# Designing an antibody Fv against an Acidovorax type IV pilin

The target is a type IV pilin protein from Acidovorax: MAYPSYAEYIRRGHRAEARAGLLQAAQWLERAATATGTYPASGDFPTTLTKVPNDRYDIAYTPGAVPISTFTLKATRKGGQAGDKCGDYTLSHTGKRDNENLSGGATVADCWGK

The starting Fv, numbered sequentially along each chain: VH: QVQLQESGPGLVKPSETLSLTCTVSGGSISSGGYAWGWIRQPPGKGLEWIGSILVDVGTIYNPSLKSRVTISVDTSKNQFSLKMNSMTAADTAVYYCARLELFYSGYDEDSDTVYLDYWGQGTLVTVSS VL: QSALTQPPSVSGAPGQRVAISCTGSSANIGAGNDVHWYQQLPRTAPKLLIYGNSYRPSGVPDRFSGSQSGTSASLVITGLQPEDEADYFCQSNDGSGFDPVFGTGTKVTVL

Folding the sequences together gives this model.
């Protein structure tokens, strides 16, 4: 296989920031739950974890019902990222990695693997 | 917020090599998702892209300048640099560094394009005859 | 190597509408490569004004709008203000979308 294009290396960098932000938020949630026995309420989620460095995604935390034993984290594309075929990234309390609004034949496996 | 600042000599003798450095603050040049470029503007004239570097991947240069331009990076200092050989009076210009960002077209990845979202203040380089 | 063509200057009174054309070729705008715009106030660096033909970065007023059709693009300023007096540059990309190509620049004068 030939080397990826320069644009493809840039795309991988953007997507990696979304995945890293989700994983960092999940790690924080697991540490919080270890301390208190349940995942935090939505109002306790730090605002610093809702952003990624390049501002291409916003991260949202959706806790389950009380007593909070489940969650979903979602990195939603914004601005110039809106056309990305990998769509939005999600990560659950079980570690399940997924994507919403995939297009152009993109797969979850490729979007999480690169 | 990311900021870029050019530094280097403002005066270069004909036939000598220009050497400029761009210092990036408020973000890491090693972060994926960006390229880093040099642009110049002769006084009272338009903008010309010189070249760009994608850290740990490679460089792309304007074909008209490629034979005498080298762009490099020093990740430990969060800097990237321009060297331009064989300077002449025609190379007198304000030199800018900039960050290149990708726009996703939503149609075909071959239609994705780059734009320059942050620019340095620019530094005037005069080539004295 | 082909610059995008812009008119050298346009002018308007405060409150008026001005339009700046940006004409390229099949090698850039006509290849489906989007157009970006920069504002350069006197003695300052260029600043991103429009990206992806029509998107405005945060802080850019909605009186600035962009569009693209065929091998050309246009920047429109409505409600012209004295602070809009500046040089404006369009930018596309050659071929694969990774080689920036700038327009020749347009000076906007507010009368």
């Amino acid at each position: 296989m030939a080397y990826p294009s320069y644009a493809e290396y840039i795309r991988r960098g953007h997507r990696a920031e979304a995945r890293a932000g989700l994983l960092q938020a999940a790690q924080w949630l697991e540490r919080a739950a270890t301390a208190t026995g349940t995942y935090p309420a939505s109002g306790d989620f730090p605002t610093t974890l809702t952003k990624v460095p390049n501002d291409r995604y916003d991260i949202a935390y959706t806790p389950g019902a009380v007593p909070i034993s489940t969650f979903t984290l979602k990195a939603t594309r914004k601005g110039g990222q809106a056309g990305d075929k990998c769509g939005d990234y999600t990560l659950s309390h079980t570690g399940k990695r997924d994507n919403e609004n995939l297009s152009g034949g993109a797969t979850v496996a490729d979007c999480w693997g690169k | 917020q990311v900021q870029l600042q050019e530094s280097g000599p403002g005066l270069v003798k004909p036939s000598e090599t220009l050497s400029l450095t761009c210092t990036v603050s408020g973000g890491s040049i090693s972060s994926g998702g960006y390229a880093w470029g040099w642009i110049r503007q002769p006084p009272g004239k338009g903008l010309e892209w010189i070249g760009s570097i994608l850290v740990d991947v490679g460089t792309i240069y304007n074909p008209s300048l490629k034979s005498r331009v080298t762009i490099s990076v020093d990740t430990s200092k969060n800097q990237f640099s321009l060297k331009m050989n064989s300077m002449t009076a025609a190379d007198t210009a304000v030199y800018y560094c900039a960050r290149l960002e990708l726009f996703y077209s939503g149609y075909d990845e071959d239609s994705d394009t780059v734009y320059l979202d942050y620019w340095g203040q620019g530094t005037l380089v005069t080539v004295s005859s | 190597q082909s610059a995008l063509t812009q008119p050298p200057s346009v002018s308007g009174a405060p409150g008026q509408r001005v339009a700046i054309s940006c004409t390229g070729s099949s090698a850039n705008i006509g290849a489906g490569n989007d157009v970006h715009w920069y504002q350069q106030l006197p003695r300052t660096a260029p600043k991103l004004l429009i990206y992806g033909n029509s998107y405005r970065p945060s802080g850019v007023p909605d009186r600035f709008s962009g569009s693209q059709s065929g091998t050309s693009a246009s920047l429109v300023i409505t409600g012209l203000q004295p602070e809009d007096e500046a040089d404006y540059f369009c930018q596309s990309n050659d071929g694969s979308g990774f080689d920036p190509v700038f327009g020749t620049g347009t000076k906007v004068t507010v009368l």

Every structure and binding outcome here is a computer prediction, and none has been measured.

## 1. Heavy L102D/E109P

Heavy Leu102 rests against target Ile10 and Arg11, while heavy Glu109 forms salt bridges with target Arg11, Arg15 and Lys85. What happens to binding when they become aspartate and proline?

Binding probably deteriorates sharply, so the starting design remains our baseline. The mutant cannot be placed reliably on the target. Putting a charge beside a hydrophobic patch and removing one from a basic patch could each be costly.

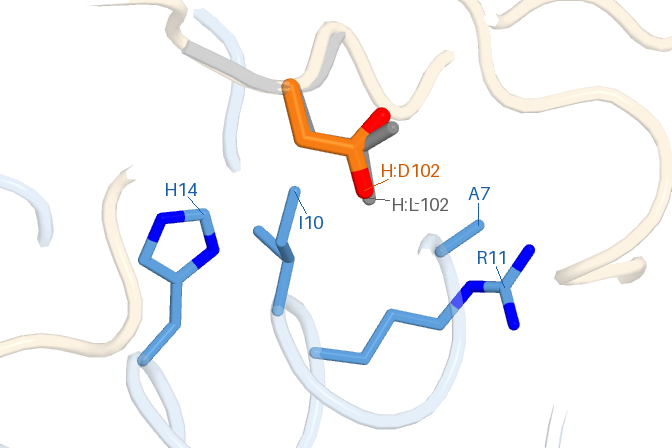
Heavy L102D overlaid on the baseline pose, with the old side chain gray, the new one orange, and target Ala7, Ile10, Arg11 and His14 blue. In every panel, a dashed line is a polar contact in that particular model; a bond that most other predictions lack is treated as absent in the text.

## 2. Heavy L54M/light Y51R

Heavy Leu54 lies against target Tyr6 and Ile10, and light Tyr51, in the framework, grazes target Gly79 and Gly80. Would you call methionine and arginine here a gain or a loss?

Seemingly a large loss in predicted binding, with no dependable structure to inspect. Methionine may fit less snugly than branched leucine, or arginine may be unwelcome near an already basic surface.

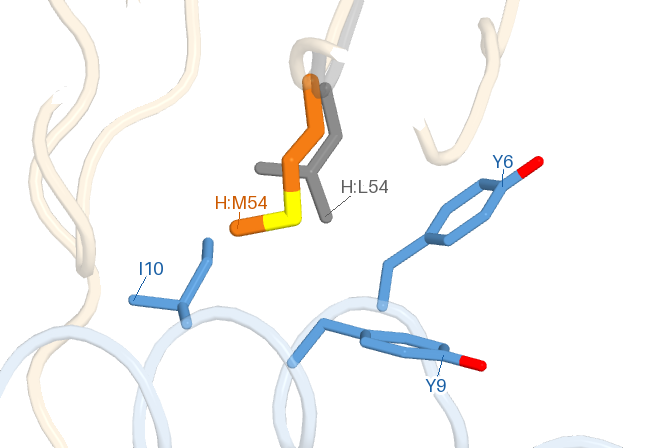
Heavy L54M overlaid on the baseline pose, beside target Tyr6, Tyr9 and Ile10.

## 3. Heavy G32Y/Y104H

Heavy Gly32 brushes target Gly13 and Glu17. Heavy Tyr104, in CDR-H3, sits between the target's helix and its Gly80 loop, hydrogen bonding to His14 and Gln81. With tyrosine at 32 and histidine at 104, is the mutant better, worse or tied?

Much worse, by prediction. The binder shifts as the new tyrosine spreads along the helix, and the histidine keeps target Gln81 but loses His14. Either the added bulk or the shorter ring could be responsible.

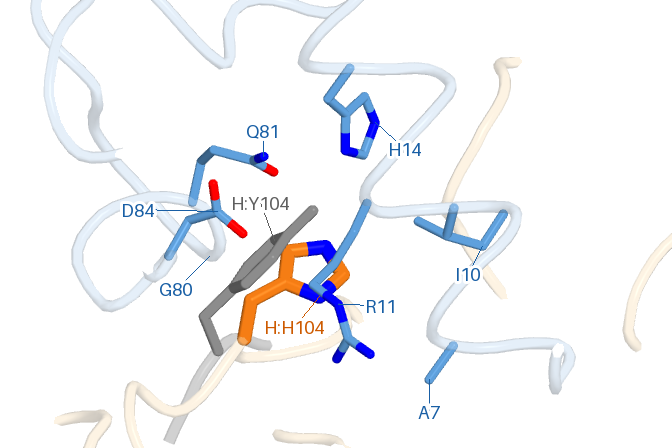
Heavy Y104H among target Ile10, Arg11, His14, Gly80, Gln81 and Asp84.

## 4. Heavy I60Y/F103S

Heavy Ile60 touches target Tyr6, and heavy Phe103 covers target Gly80. How does binding respond to tyrosine and serine in their places?

It probably weakens greatly, and no trustworthy arrangement emerges. Serine cannot offer the flat face that suits an exposed glycine, and the larger tyrosine might crowd target Tyr6.

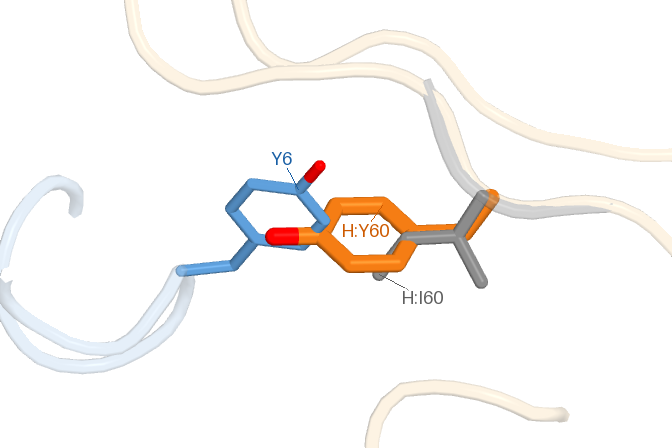
Heavy I60Y overlaid on the baseline pose, next to target Tyr6.

## 5. Heavy T59N/Y104L

Heavy Thr59 makes a backbone hydrogen bond to target Tyr6, and heavy Tyr104 links target His14 and Gln81. In your view, do asparagine and leucine bring a gain or a loss?

The prediction is a steep loss. Asparagine finds no lasting contact, while leucine touches target Ala7 and Arg11 and keeps the backbone bond to Gly80. The whole binder shifts, perhaps because leucine cannot supply the tyrosine's side-chain hydrogen bonds.

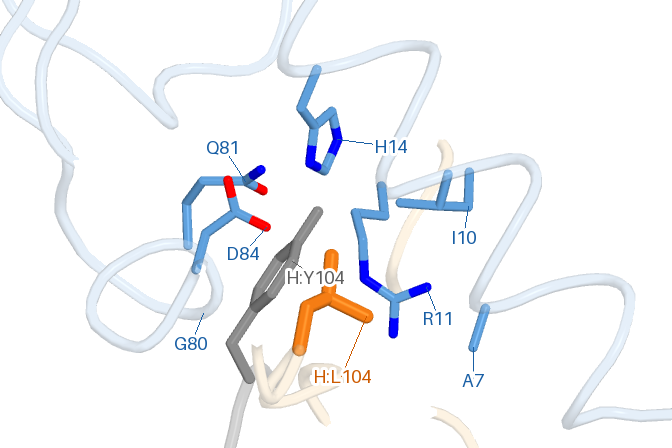
Heavy Y104L with target Ala7, Arg11, His14, Gly80 and Gln81.

## 6. Heavy A35S/E109M

Heavy Ala35 has no regular partner on the target, whereas heavy Glu109 pairs with target Arg11, Arg15 and Lys85. How would you tag a mutant with serine and methionine: better, worse or tie?

Far worse, as computed, and its placement is uncertain. Methionine has roughly glutamate's reach without its charge, making the lost salt bridges the likelier cause.

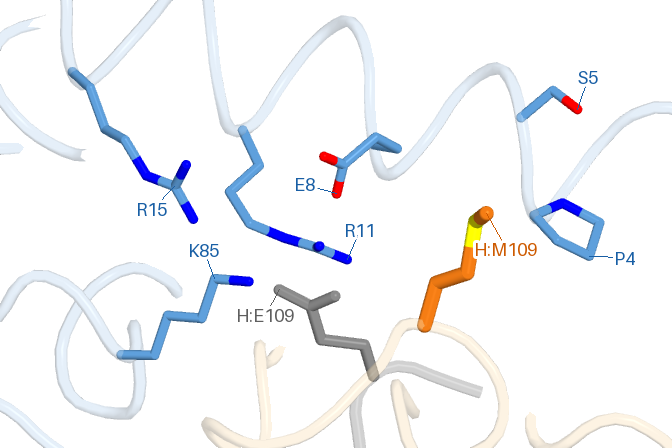
Heavy E109M near target Glu8, Arg11, Arg15 and Lys85.

## 7. Heavy S31T/light F98M

Heavy Ser31, in CDR-H1, just reaches target Glu17. Light Phe98, in CDR-L3, leans on target Tyr6 and Ile10. What happens when they become threonine and methionine?

Binding probably improves, and this mutant becomes the baseline. Threonine settles against target Pro53 and Asn54, and methionine against target Tyr6 and Ala7. The extra methyl may suit the proline, and a flexible chain may follow the helix better than a ring, but we cannot divide the credit.

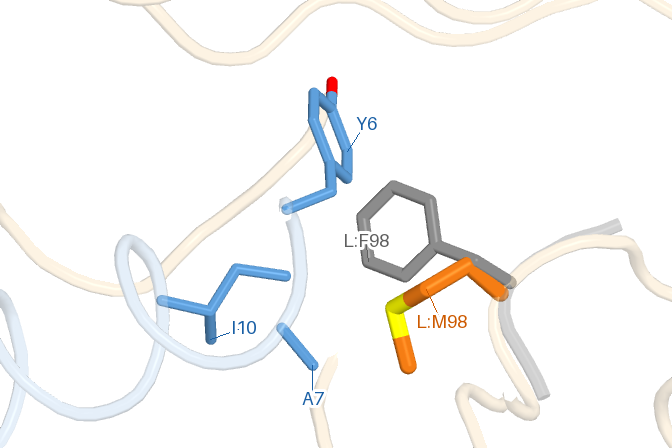
Light F98M beside target Tyr6, Ala7 and Ile10.

## 8. Heavy L54S/Y104E

Heavy Leu54 now contacts target Tyr6, Tyr9 and Ile10, and heavy Tyr104 has target Arg11, His14 and Asp84 among its neighbours. Are serine and glutamate a gain or a loss?

Seemingly a severe loss, with no settled complex predicted. Serine would leave the hydrophobic patch poorly covered, and glutamate would replace a broad ring with a negative charge near target Asp84.

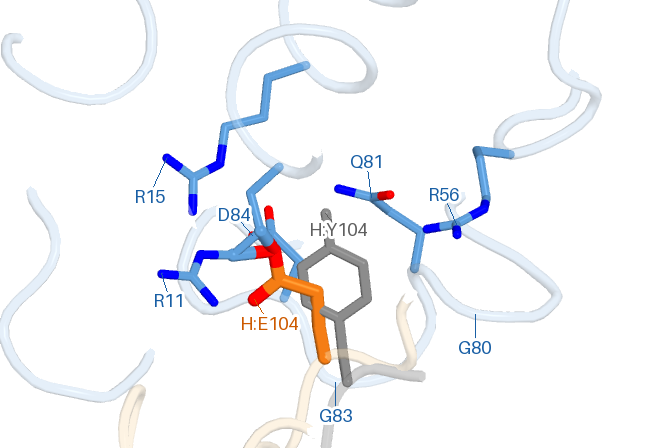
Heavy Y104E with target Arg11, Arg15, Arg56, Gln81 and Asp84.

## 9. Heavy G32K/Y34F

In this baseline, heavy Gly32 bonds through its backbone to target Glu17 and Asn54. Heavy Tyr34 touches that asparagine and hydrogen bonds to its backbone. With lysine and phenylalanine, do you expect better, worse or a tie?

Better, by prediction, and both swaps join the baseline. Lysine lies along target Gly13 and Glu17 and keeps the backbone bond to Asn54, which phenylalanine still touches. The tyrosine hydroxyl appears dispensable here. Lysine may benefit from the nearby acid, although no salt bridge is seen and neither swap is tested alone.

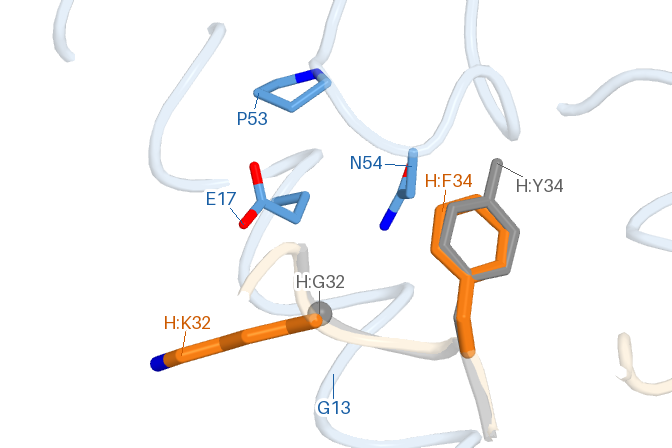
Heavy G32K/Y34F with target Gly13, Glu17, Pro53 and Asn54.

## 10. Heavy Y104H/E109K

Heavy Tyr104 still bonds to target His14 and Gln81, and heavy Glu109 to the basic patch around target Arg15. What do histidine and lysine do to binding?

It probably falls off badly, and the contacts cannot be read with confidence. Lysine would turn attraction into repulsion, while histidine may be too short to span the tyrosine's site.

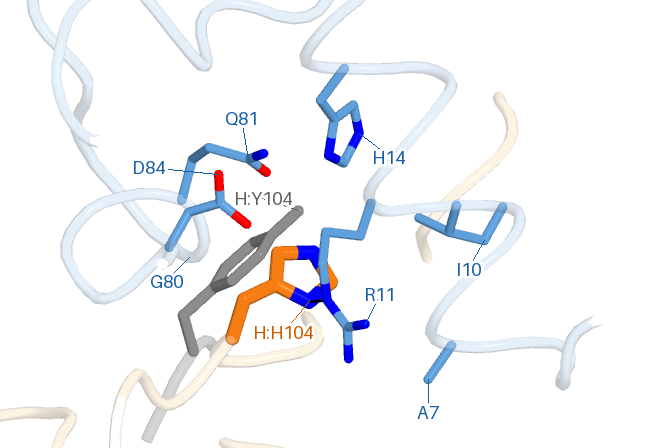
Heavy Y104H near target Arg11, His14, Gly80, Gln81 and Asp84.

## 11. Heavy G58F/E109W

Heavy Gly58 skims target Tyr6. Heavy Glu109, besides making its salt bridges, sits near the like charge of target Glu8. Would you count phenylalanine and tryptophan as a gain or a loss?

A large predicted loss, without a reliable binding geometry. Any relief from target Glu8 seems outweighed, whether by the missing salt bridges or by a ring crowding CDR-H2.

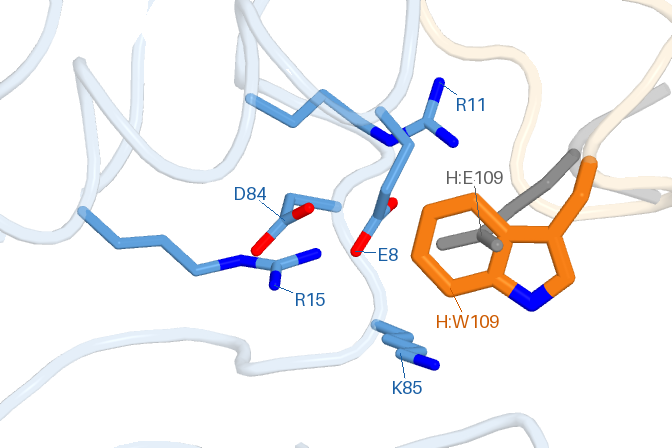
Heavy E109W among target Glu8, Arg11, Arg15, Asp84 and Lys85.

## 12. Heavy G33R/T59S

Heavy Gly33 and Thr59 make backbone hydrogen bonds to target His14 and Tyr6, respectively. Put in arginine and serine: better, worse or tie?

Much worse, as modelled. Arginine keeps the bond to target His14 and adds a salt bridge with Glu17, but serine only grazes Tyr6. Heavy Thr31 also loses target Pro53 and Asn54, and heavy Lys32 loses target Gly13. The new salt bridge apparently does not repay the contacts given up.

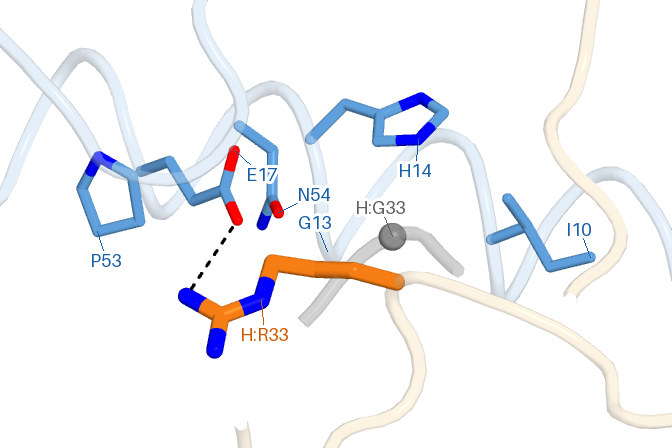
Heavy G33R with target Gly13, His14, Glu17, Pro53 and Asn54.

## 13. Heavy G33Q/Y104N

Heavy Gly33 and Tyr104 both hydrogen bond to target His14. Where does binding go with glutamine and asparagine?

Probably far down, with no convincing fit to examine. Amides can hydrogen bond, but asparagine lacks the ring's reach and surface, and a side chain at heavy 33 may disturb CDR-H1.

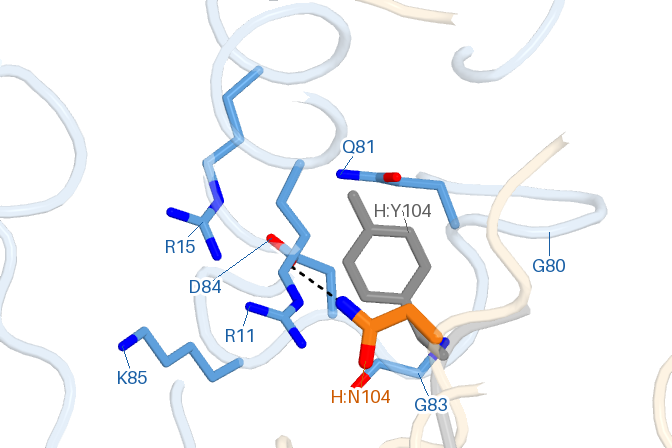
Heavy Y104N beside target Arg11, Gly80, Gln81, Gly83 and Asp84.

## 14. Heavy K32R/Y104L

Heavy Lys32 runs along target Gly13 and Glu17, while heavy Tyr104 joins target His14 to Gln81. Is a mutant with arginine and leucine a gain or a loss?

Seemingly a major loss, and the predicted placement is unclear. Arginine preserves the charge, so suspicion falls mainly on leucine, which also appears in mutant 5.

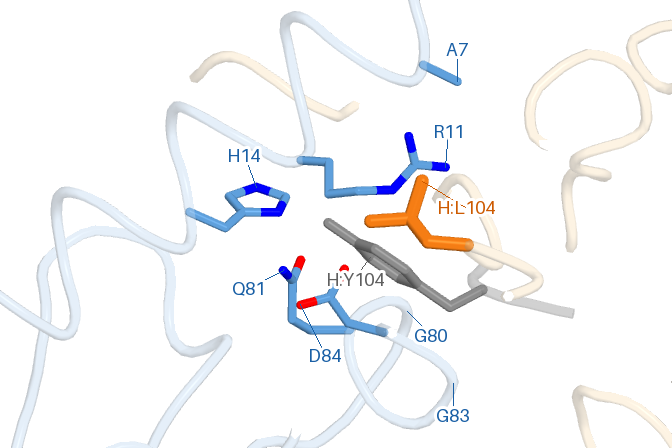
Heavy Y104L among target Arg11, His14, Gly80, Gln81 and Asp84.

## 15. Heavy T31H/Y104T

Heavy Thr31 nestles against target Pro53 and Asn54, and heavy Tyr104 against target Arg11, His14 and the Gly80 loop. Which tag fits histidine and threonine: better, worse or tie?

Far worse, in the calculation, which leaves the contacts unresolved. Threonine would fill little of the tyrosine's space, and histidine might be too bulky beside target Pro53.

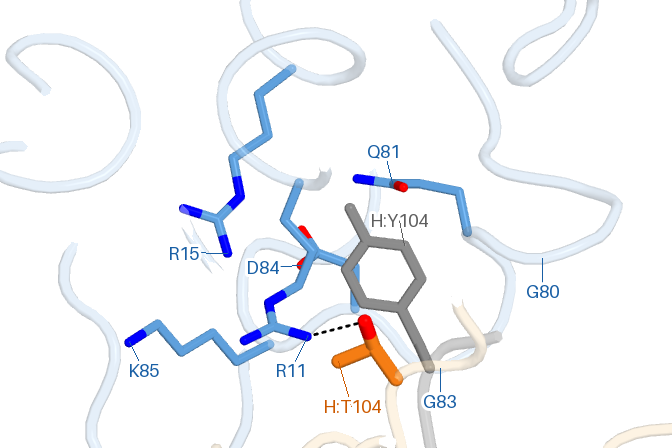
Heavy Y104T with target Arg11, Gly80, Gln81, Gly83 and Asp84.

## 16. Heavy Y104F/light Y51L

Heavy Tyr104 hydrogen bonds to target His14 and Gln81, and light Tyr51 now rests on target Gly79. What happens with phenylalanine and leucine?

Binding probably deteriorates markedly. Phenylalanine keeps most of the ring's contacts and the backbone bond to target Gly80, but loses the bonds to His14 and Gln81. This suggests that the hydroxyl matters, although leucine also lets go of target Gly79 and may share the blame.

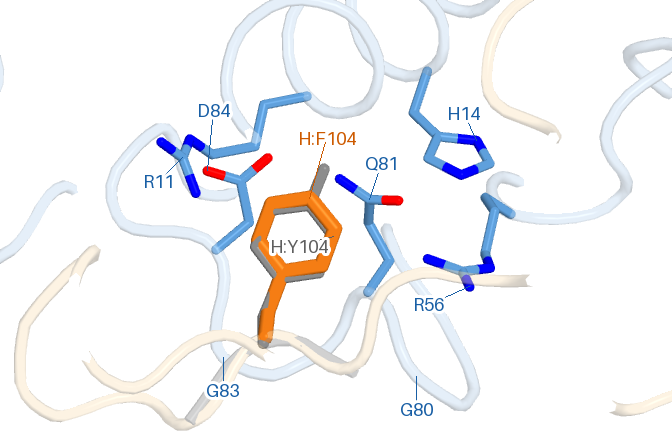
Heavy Y104F among target Arg11, His14, Gly80, Gln81, Gly83 and Asp84.

## What does this target want from a binder?

The best design is mutant 9, which carries heavy S31T/G32K/Y34F and light F98M and is predicted to bind far better than the start.

Its sequence: VH: QVQLQESGPGLVKPSETLSLTCTVSGGSISTKGFAWGWIRQPPGKGLEWIGSILVDVGTIYNPSLKSRVTISVDTSKNQFSLKMNSMTAADTAVYYCARLELFYSGYDEDSDTVYLDYWGQGTLVTVSS VL: QSALTQPPSVSGAPGQRVAISCTGSSANIGAGNDVHWYQQLPRTAPKLLIYGNSYRPSGVPDRFSGSQSGTSASLVITGLQPEDEADYFCQSNDGSGMDPVFGTGTKVTVL

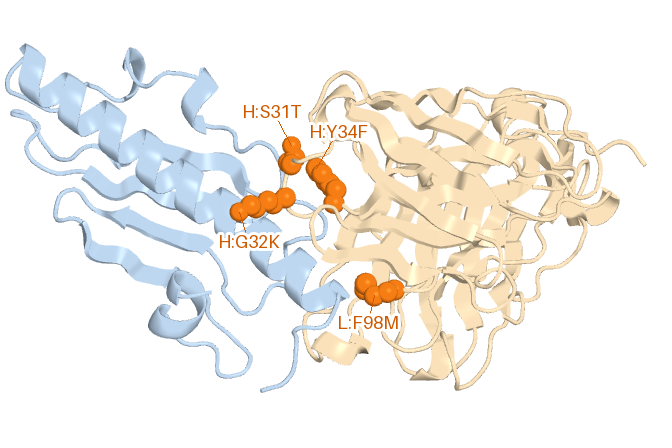
The whole final complex, with the target pale blue, the binder pale orange, and side chains that differ from the start as orange spheres.

The predictions favor a CDR-H3 with tyrosine at heavy 104, linking target His14 and Gln81, and acids facing the target's basic residues. Heavy Glu109 meets target Arg11, Arg15 and Lys85. Heavy Glu101 and Asp112, which are never varied, pair with target Arg56 and Arg11, respectively.

They also favor hydrophobic cover for the target's helix from Tyr6 to Ile10, supplied by heavy Leu54, Val57, Ile60 and Leu102 and light Met98, and rings at heavy 103 and light 51 against target Gly80 and Gly79. CDR-H1 has room for adjustment: threonine at 31, lysine at 32 and phenylalanine at 34 suit the surface around target Glu17, Pro53 and Asn54.

Because the swaps all come in pairs, the warnings are inferences. The predictions argue most consistently against replacing heavy Tyr104, even with another ring, and against removing or reversing the charge of heavy Glu109. They also discourage small polar residues at the hydrophobic contacts, a long side chain in place of heavy Gly33, and changes to heavy Thr59.